Changing a minibinder against MraZ, step by step

The target is the transcriptional regulator MraZ from Bacillota, possibly a single domain of it.

Target sequence: MTGTYEHSLDSAGRLIVPSKLREKLGSQFYLAVGVKENLTLYPMAAWNKLQERVANLTTAQAASMDVFFASAQLCEPDKQWRFQVPSYLKDYAKIDRDVVITGNNDRAQIWSAENWKAKTAQQLNPEHIAALLEGLGI

Starting minibinder sequence: HRLLTEAEFDAQIMAAYRELKAAGASSNEEGNRVFQRFFDRLVRRQGKENALRFLKHTLRAAFRAMGLSEEEYQ

Predicted starting complex, target first:
Amino acid sequence: MTGTYEHSLDSAGRLIVPSKLREKLGSQFYLAVGVKENLTLYPMAAWNKLQERVANLTTAQAASMDVFFASAQLCEPDKQWRFQVPSYLKDYAKIDRDVVITGNNDRAQIWSAENWKAKTAQQLNPEHIAALLEGLGI
Amino acid sequence: HRLLTEAEFDAQIMAAYRELKAAGASSNEEGNRVFQRFFDRLVRRQGKENALRFLKHTLRAAFRAMGLSEEEYQ
Repeated sequence: MTGTYEHSLDSAGRLIVPSKLREKLGSQFYLAVGVKENLTLYPMAAWNKLQERVANLTTAQAASMDVFFASAQLCEPDKQWRFQVPSYLKDYAKIDRDVVITGNNDRAQIWSAENWKAKTAQQLNPEHIAALLEGLGI
Repeated sequence: HRLLTEAEFDAQIMAAYRELKAAGASSNEEGNRVFQRFFDRLVRRQGKENALRFLKHTLRAAFRAMGLSEEEYQ
């Protein structure tokens, strides 16, 4: 999945799946917490791979993985490709209304527009870009 | 009322989660409703900022176990 898509939640707290992501996400996908105060959309194949990867974790890690899986939502979009975003996930990602949805390989991310703006301002900083290019040997 | 430490919060979140899971969520939709009610209760008792801080703290081990860098989840 690739691309950057600007959307807004409707008054009912629903978000539309970007048309270019619909084939890859499919008719069922998981919405879960992301790492950087964002959310992640997992196609079923990516979700199953994630579960397989964590199946061999220690008992000490199991409680935190339980919370991650319990807070995830199975989404089945309506005929207009809309799905509900639970309030606790909106709060986690600091989403009010405006979002940016990004494709990232085998999954997608949902950012609040404010968090996306802060992320891109940091990544497009000339000093940061120079350091990144130096690290790549370019 | 007294603010809990992070360890006390972790223990309360995990105890409530185990109780809710044991109450027999039979589907992901039912489990999500149970989690929403648990989280709403936590917000009422501790405030939204503290409830989110706890959720993030509890999730650190999960993100590390999934191979995410510490820089990405800070």

Every structure and every effect on binding described here is a computed estimate, presumably reasonable but never measured.

Step 1 makes the binder changes K21H, F35N and M66V, which together are computed to be strongly unfavorable. In the parent sequence, meaning the best design so far, Lys21 forms a salt bridge with target Asp66, Phe35 rests against target Ala70, Ser71 and Tyr88, and Met66 lies among target Leu50, Met65 and Phe68. The variant cannot be placed reliably on the target. Losing a charge pair and shrinking two hydrophobic side chains could all contribute.

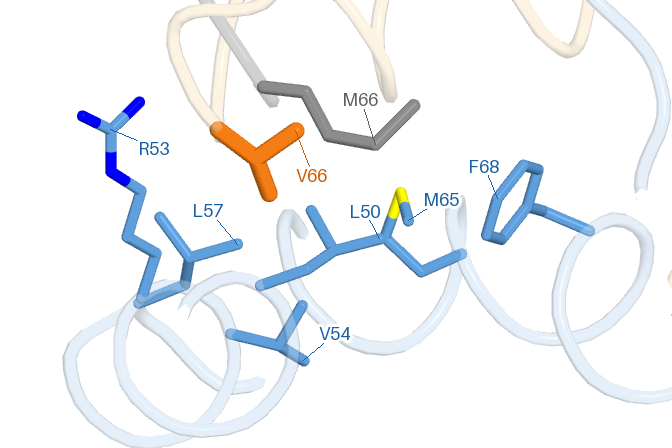
M66V near target Leu50, Met65 and Phe68, with the old side chain in gray, the new one in orange and target residues in blue. Each close-up shows one of several predicted models, with close polar atoms joined by dashes; the discussion ignores those that don't recur across predictions.

Step 2, with G31N, N32W and M66L, is computed to be neutral. Binder Leu66 keeps methionine's hydrophobic partners and the backbone hydrogen bond to target Arg53, suggesting that leucine is a fair substitute. Binder Trp32 gives up a hydrogen bond to the backbone of target Ala72 but reaches target Pro86, while position 31 still only grazes target Ala70. Neutral changes, like unfavorable ones, are not carried forward.

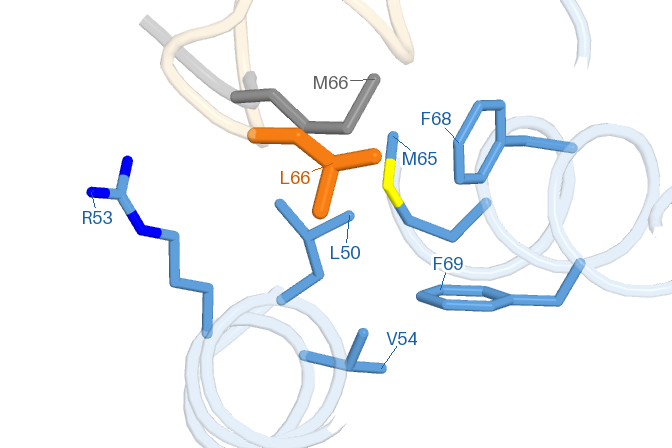
M66L among target Leu50, Arg53, Met65 and Phe68.

In step 3, E29H and F35Y are computed to be strongly unfavorable. Binder Glu29 has no lasting contact to lose, whereas Phe35 sits directly against the target. Tyrosine's extra hydroxyl may be hard to accommodate there, but the modelled complex is too uncertain to show this.

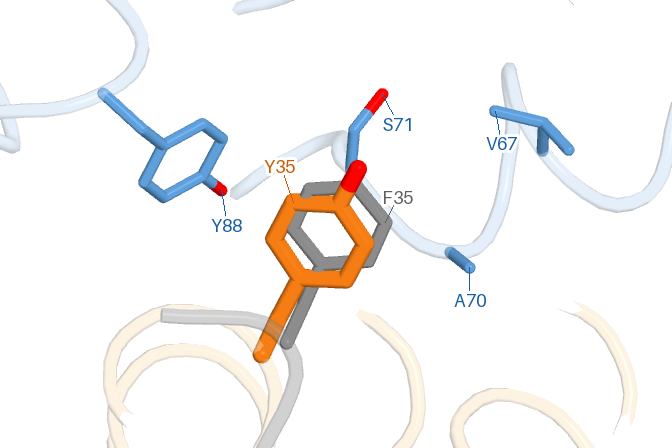
F35Y beside target Val67, Ala70, Ser71 and Tyr88.

Step 4 introduces S26G, A61S and L68I, and the result is computed to be favorable. Binder Ala61 and Leu68 only brush the target, but Ser61 makes a backbone hydrogen bond with target Ser64, and Ile68, in the loop after helix 3, settles against target Val35. Position 26 has no steady partner either way. The gains may outweigh the loss of binder Asn32's hydrogen bond to target Ala72 and binder Ala65's contact with target Leu57. All three changes enter the parent sequence.

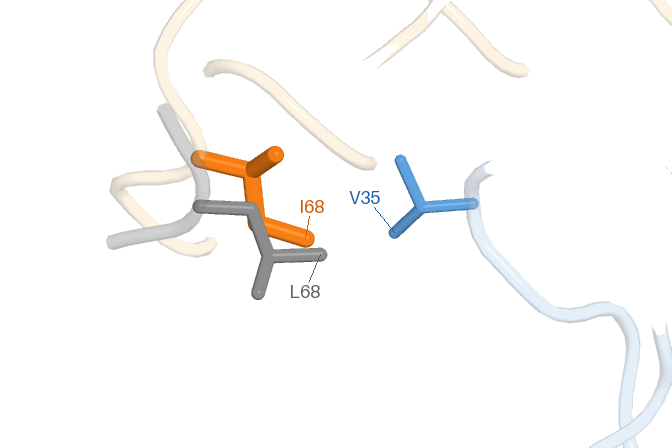
L68I next to target Val35.

Step 5 combines N32W, F35K and M66D and is computed to be strongly unfavorable. No dependable binding arrangement emerges. Since binder Trp32 is tolerated in step 2, suspicion falls on the new charges: lysine replaces the ring lying against target Tyr88, and aspartate replaces the methionine against target Leu50 and Met65. Burying a charge without a partner is generally costly.

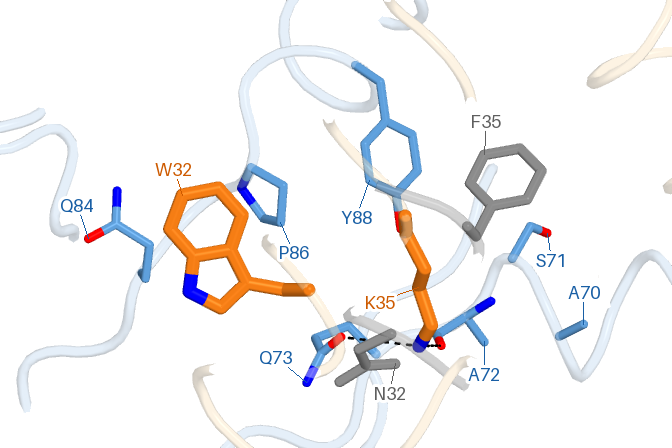
F35K and N32W near target Ala70, Ser71, Gln73 and Tyr88.

N32D, L52N and A65S, in step 6, are also computed to be highly unfavorable. In the parent sequence, Asn32 touches target Gln73, Leu52 touches target Asp91 and Tyr92, and Ala65 touches target Met65. Making these sites more polar may weaken their packing, though the variant's position is too doubtful to identify a cause.

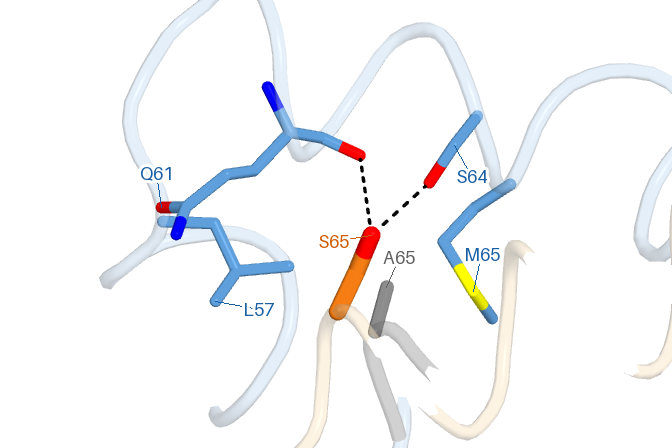
A65S near target Leu57, Gln61, Ser64 and Met65.

Step 7 tries I13S, Q36R and A62L, with essentially no computed effect. The larger binder Leu62 keeps target Met65 and adds target Ser64 and Phe68, while Arg36 leans on target Tyr88 as glutamine does. Position 13 remains without a stable contact. Helix 1 gains contacts elsewhere, but binder Leu59 loses target Tyr92 and binder Met66 loses target Met65, so the effects may cancel.

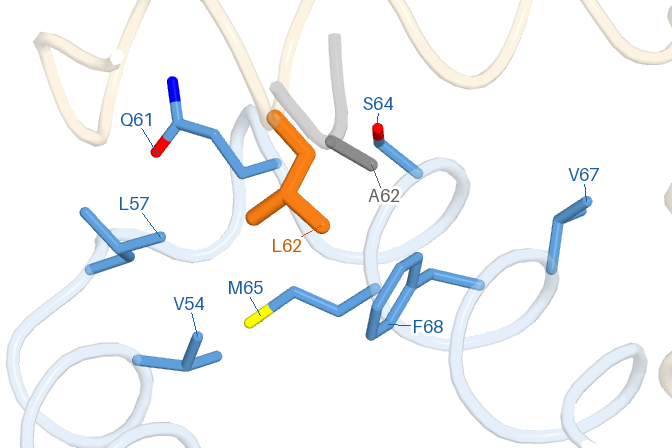
A62L beside target Ser64, Met65 and Phe68.

Step 8 pairs L59Q with A65R, both in helix 3, and is computed to be strongly favorable. Binder Gln59 keeps target Val33 and Phe68, leaves target Val67 and Tyr92, and picks up target Val35. Binder Arg65 touches target Met65, as alanine does. The whole binder also shifts, bringing its Ile13 and Met14 against target Ala63, although the salt bridge from binder Lys56 to target Glu37 is among the contacts lost. The new seating may matter more than either side chain's own contacts, and neither change can be credited alone. Both join the parent sequence.

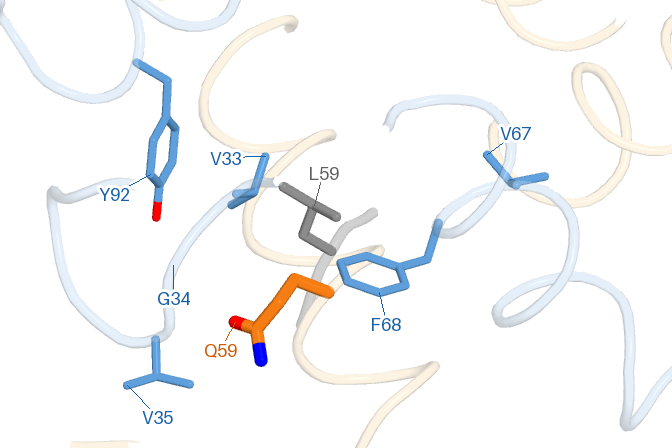
L59Q among target Val33, Val35, Val67, Phe68 and Tyr92.

Against this new parent sequence, step 9's F35Y and A62K are computed to be strongly unfavorable. Binder Tyr35 retains target Val67, Ala70 and Ser71 but loses target Tyr88. Binder Lys62 brings a charge up to the nonpolar target Met65 and Phe68, and nearby binder Thr58 loses target Val67 and Phe68. Either change could be responsible.

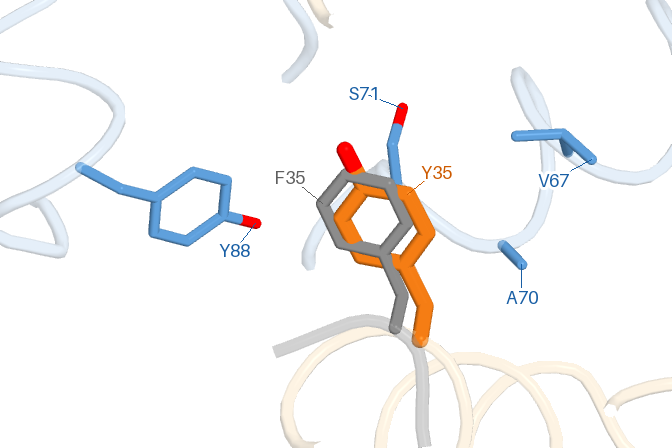
F35Y with target Val67, Ala70, Ser71 and Tyr88.

For step 10, F39Y and R65P are computed to be about neutral. Binder position 39 keeps an aromatic ring against target Tyr88, and Pro65 touches target Gln61 in place of Met65. Proline usually disrupts a helix, but may be tolerated this close to the end of helix 3. The arginine from step 8 thus seems dispensable, at least in this combination.

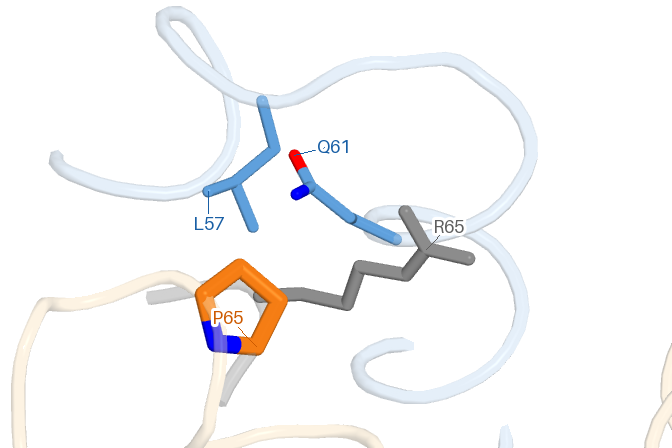
R65P near target Leu57 and Gln61, with the old binder superimposed on the new pose.

Step 11 makes N32E and F63W, a pair computed to be very unfavorable. In the current parent sequence, Asn32 hydrogen bonds to target Tyr88 and to the backbone of target Ala70 and Ala72, whereas Glu32 merely touches target Gln73. Binder Trp63 meets target Leu50 instead of phenylalanine's partners, target Val35 and Phe68. The binder's tail also loses backbone hydrogen bonds to target Arg107 and Gln109, perhaps because the bulkier ring displaces it.

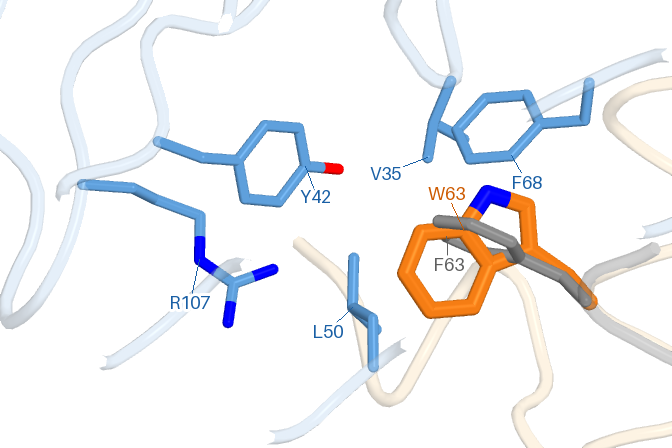
F63W among target Val35, Tyr42, Leu50 and Phe68.

In step 12, A62L with M66I is computed to be unfavorable. Binder Leu62 extends to target Leu50, Val54 and Phe69, while Ile66 trades target Leu50 and Met65 for Val54 and Leu57. Binder Phe63 loses target Phe68. The two changed residues are one helical turn apart and may compete for the same space, so a longer reach need not mean a better fit.

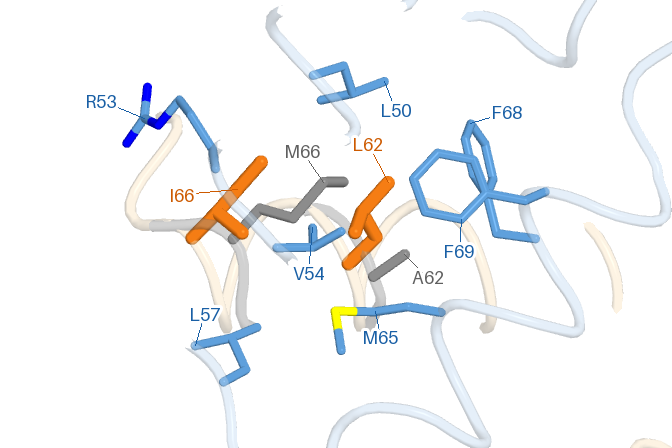
M66I and A62L near target Leu50, Val54, Leu57 and Met65.

Step 13 brings N28T, F35M and A62R, and the computed effect is strongly unfavorable. Binder Thr28 preserves asparagine's hydrogen bond with target Tyr30, making it the least likely cause. Binder Met35 loses the contact with target Tyr88. Binder Arg62 lies against target Met65 and Phe68 with its positive charge close to target Arg107, which probably adds repulsion to the cost of burial.

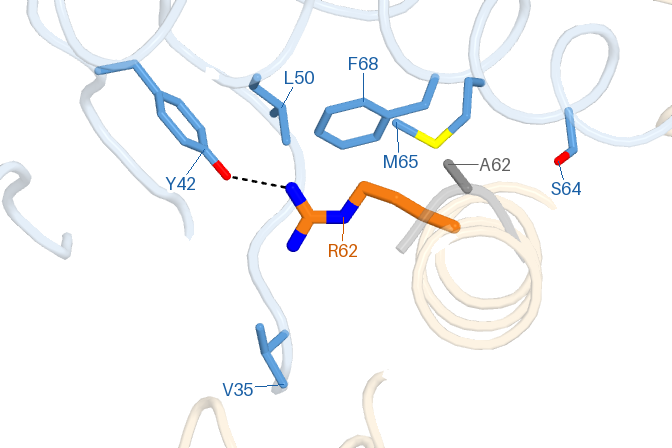
A62R near target Leu50, Met65 and Phe68.

I13L and T58M, in step 14, are computed to make little difference. Binder Leu13 keeps target Ser64 and exchanges target Ala63 for Val67. Binder Met58 holds on to target Val67 and Phe68 and also reaches target Ser71. Both sites seem to accept another uncharged side chain without a clear benefit.

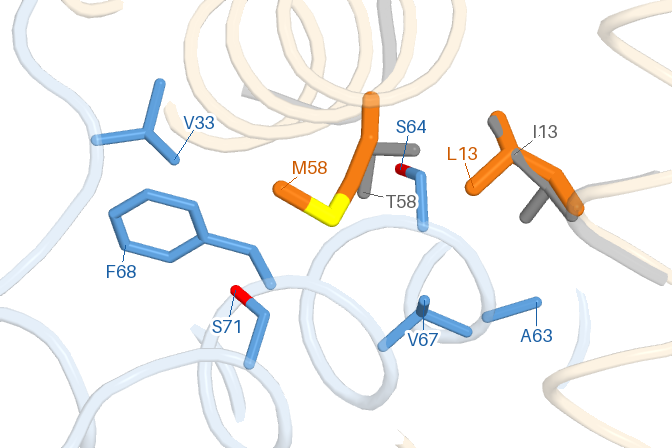
T58M and I13L beside target Ser64, Val67, Phe68 and Ser71.

Step 15 tests F39W and M66R, which are computed to be strongly unfavorable. Binder Trp39 stays against target Tyr88, but Arg66 leaves methionine's place by target Leu50, Arg53 and Met65 for target Val54 and Leu57. Binder Ala62 and Phe63 lose hydrophobic contacts too. A charge at position 66 plausibly unsettles this end of helix 3, though the bulk of tryptophan may also play a part.

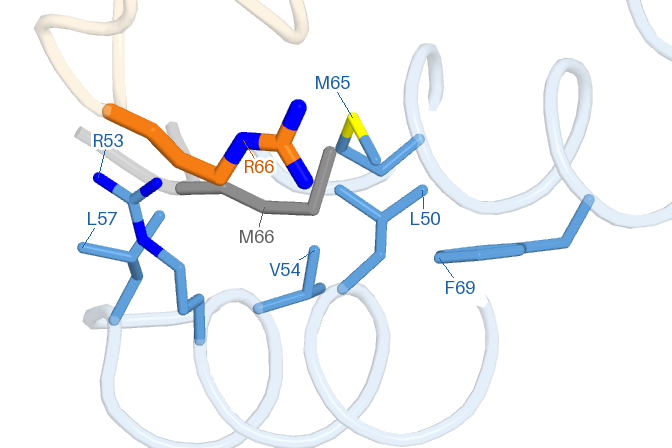
M66R among target Leu50, Arg53, Val54, Leu57 and Met65.

With N32R, F35Q and L55I, step 16 is computed to be highly unfavorable. Binder Arg32 gives up asparagine's hydrogen bonds to target Ala70, Ala72 and Tyr88, and Gln35 takes them over. Binder Ile55 keeps target Val33 but loses target Tyr88 and Tyr92, and helix 1 sheds contacts as well. The new hydrogen bonds apparently cannot make up for the lost hydrophobic packing.

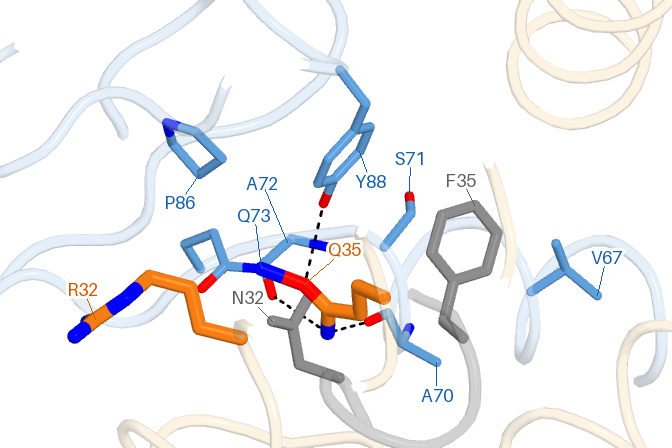
F35Q and N32R near target Ala70, Ala72, Gln73 and Tyr88.

Step 17 combines K48H and A62K and is computed to be strongly unfavorable. The changes remove the binder lysine that pairs with target Asp91 and put a charge where alanine meets target Met65 and Phe68. Histidine, being mostly uncharged, is probably a poor salt bridge partner. With no trustworthy structure for this complex, the damage cannot be traced further.

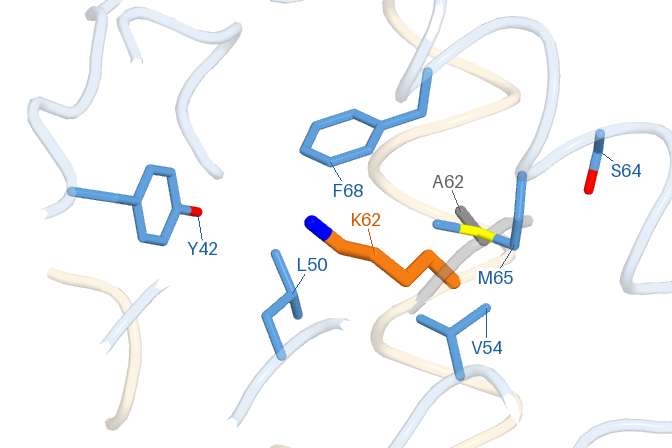
A62K beside target Leu50, Met65 and Phe68.

In step 18, the computed result of L55W and Q74D is very unfavorable. Binder Trp55 keeps leucine's partners and adds target Ser71, but binder Ile13, Tyr17 and Leu20 all lose contacts, as if the large ring props helix 1 away. At the tail, binder Gln74 touches target Lys36 and makes a backbone hydrogen bond with target Asn104, whereas Asp74 finds no steady partner.

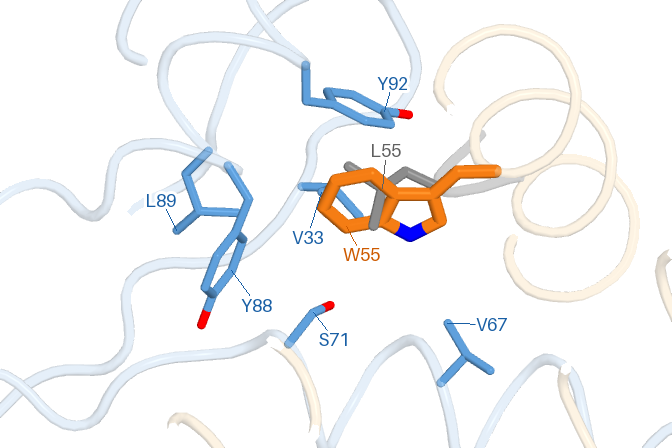
L55W among target Val33, Ser71, Tyr88 and Tyr92.

Step 19 makes N32Q, T58V and Q59L, and is computed to be neutral. Binder Gln32 keeps the hydrogen bond to target Tyr88 but not those to the target backbone, and Val58 has the same partners as the similarly shaped threonine. The restored binder Leu59 keeps target Val33, Val35 and Phe68 and adds target Gly34. This suggests that the gain in step 8 does not rest simply on glutamine's polar group. The parent sequence stays as it is.

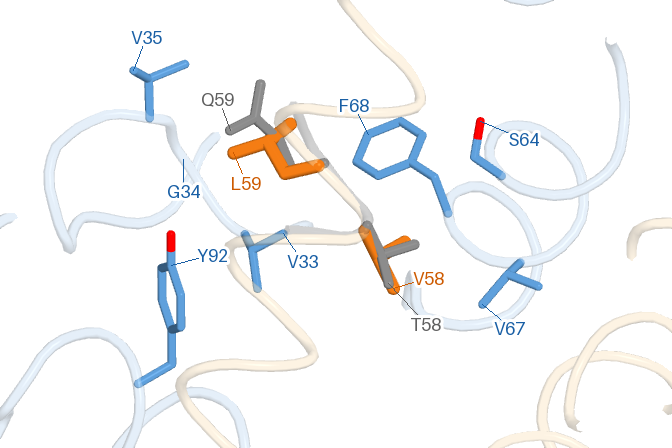
Q59L and T58V near target Val33, Val35, Val67 and Phe68.

The best design overall comes from step 8 and carries S26G, L59Q, A61S, A65R and L68I. It is computed to be far more favorable than the start, with a confidently predicted interface.

Final sequence: HRLLTEAEFDAQIMAAYRELKAAGAGSNEEGNRVFQRFFDRLVRRQGKENALRFLKHTQRSAFRRMGISEEEYQ

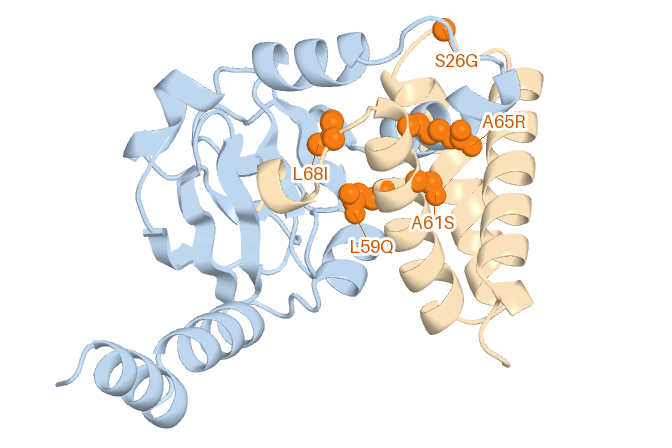
The final complex, with the target in pale blue, the binder in pale orange and side chains that differ from the start as orange spheres.

The predictions favor a binder that covers MraZ's nonpolar surface with well-fitted side chains. On helix 2, that means Phe35 against target Val67, Ala70, Ser71 and Tyr88, with another aromatic ring at position 39. Every variant lacking Phe35 fares far worse, although each carries other changes too. On helix 3, they favor leucines at 52 and 55 by target Tyr92, glutamine or leucine at 59, a small nonpolar residue at 62, Phe63 by target Val35 and Phe68, and methionine or perhaps leucine at 66 by target Leu50 and Met65. Helix 1 adds hydrophobic cover around target Ala63 and Val67.

Around this core, the predictions favor a neutral amide at binder position 32 to hydrogen bond with target Tyr88, Lys48 paired with target Asp91, and a tail whose Tyr73 and Gln74 lie along target Val35 and Lys36. Binder positions 13, 58 and 65 appear more forgiving. The changes to avoid, judging from the combinations computed here, are charges at 32, 35, 62 or 66, polar replacements for Phe35, even tyrosine, beta-branched residues at 66, and tryptophan at 39, 55 or 63.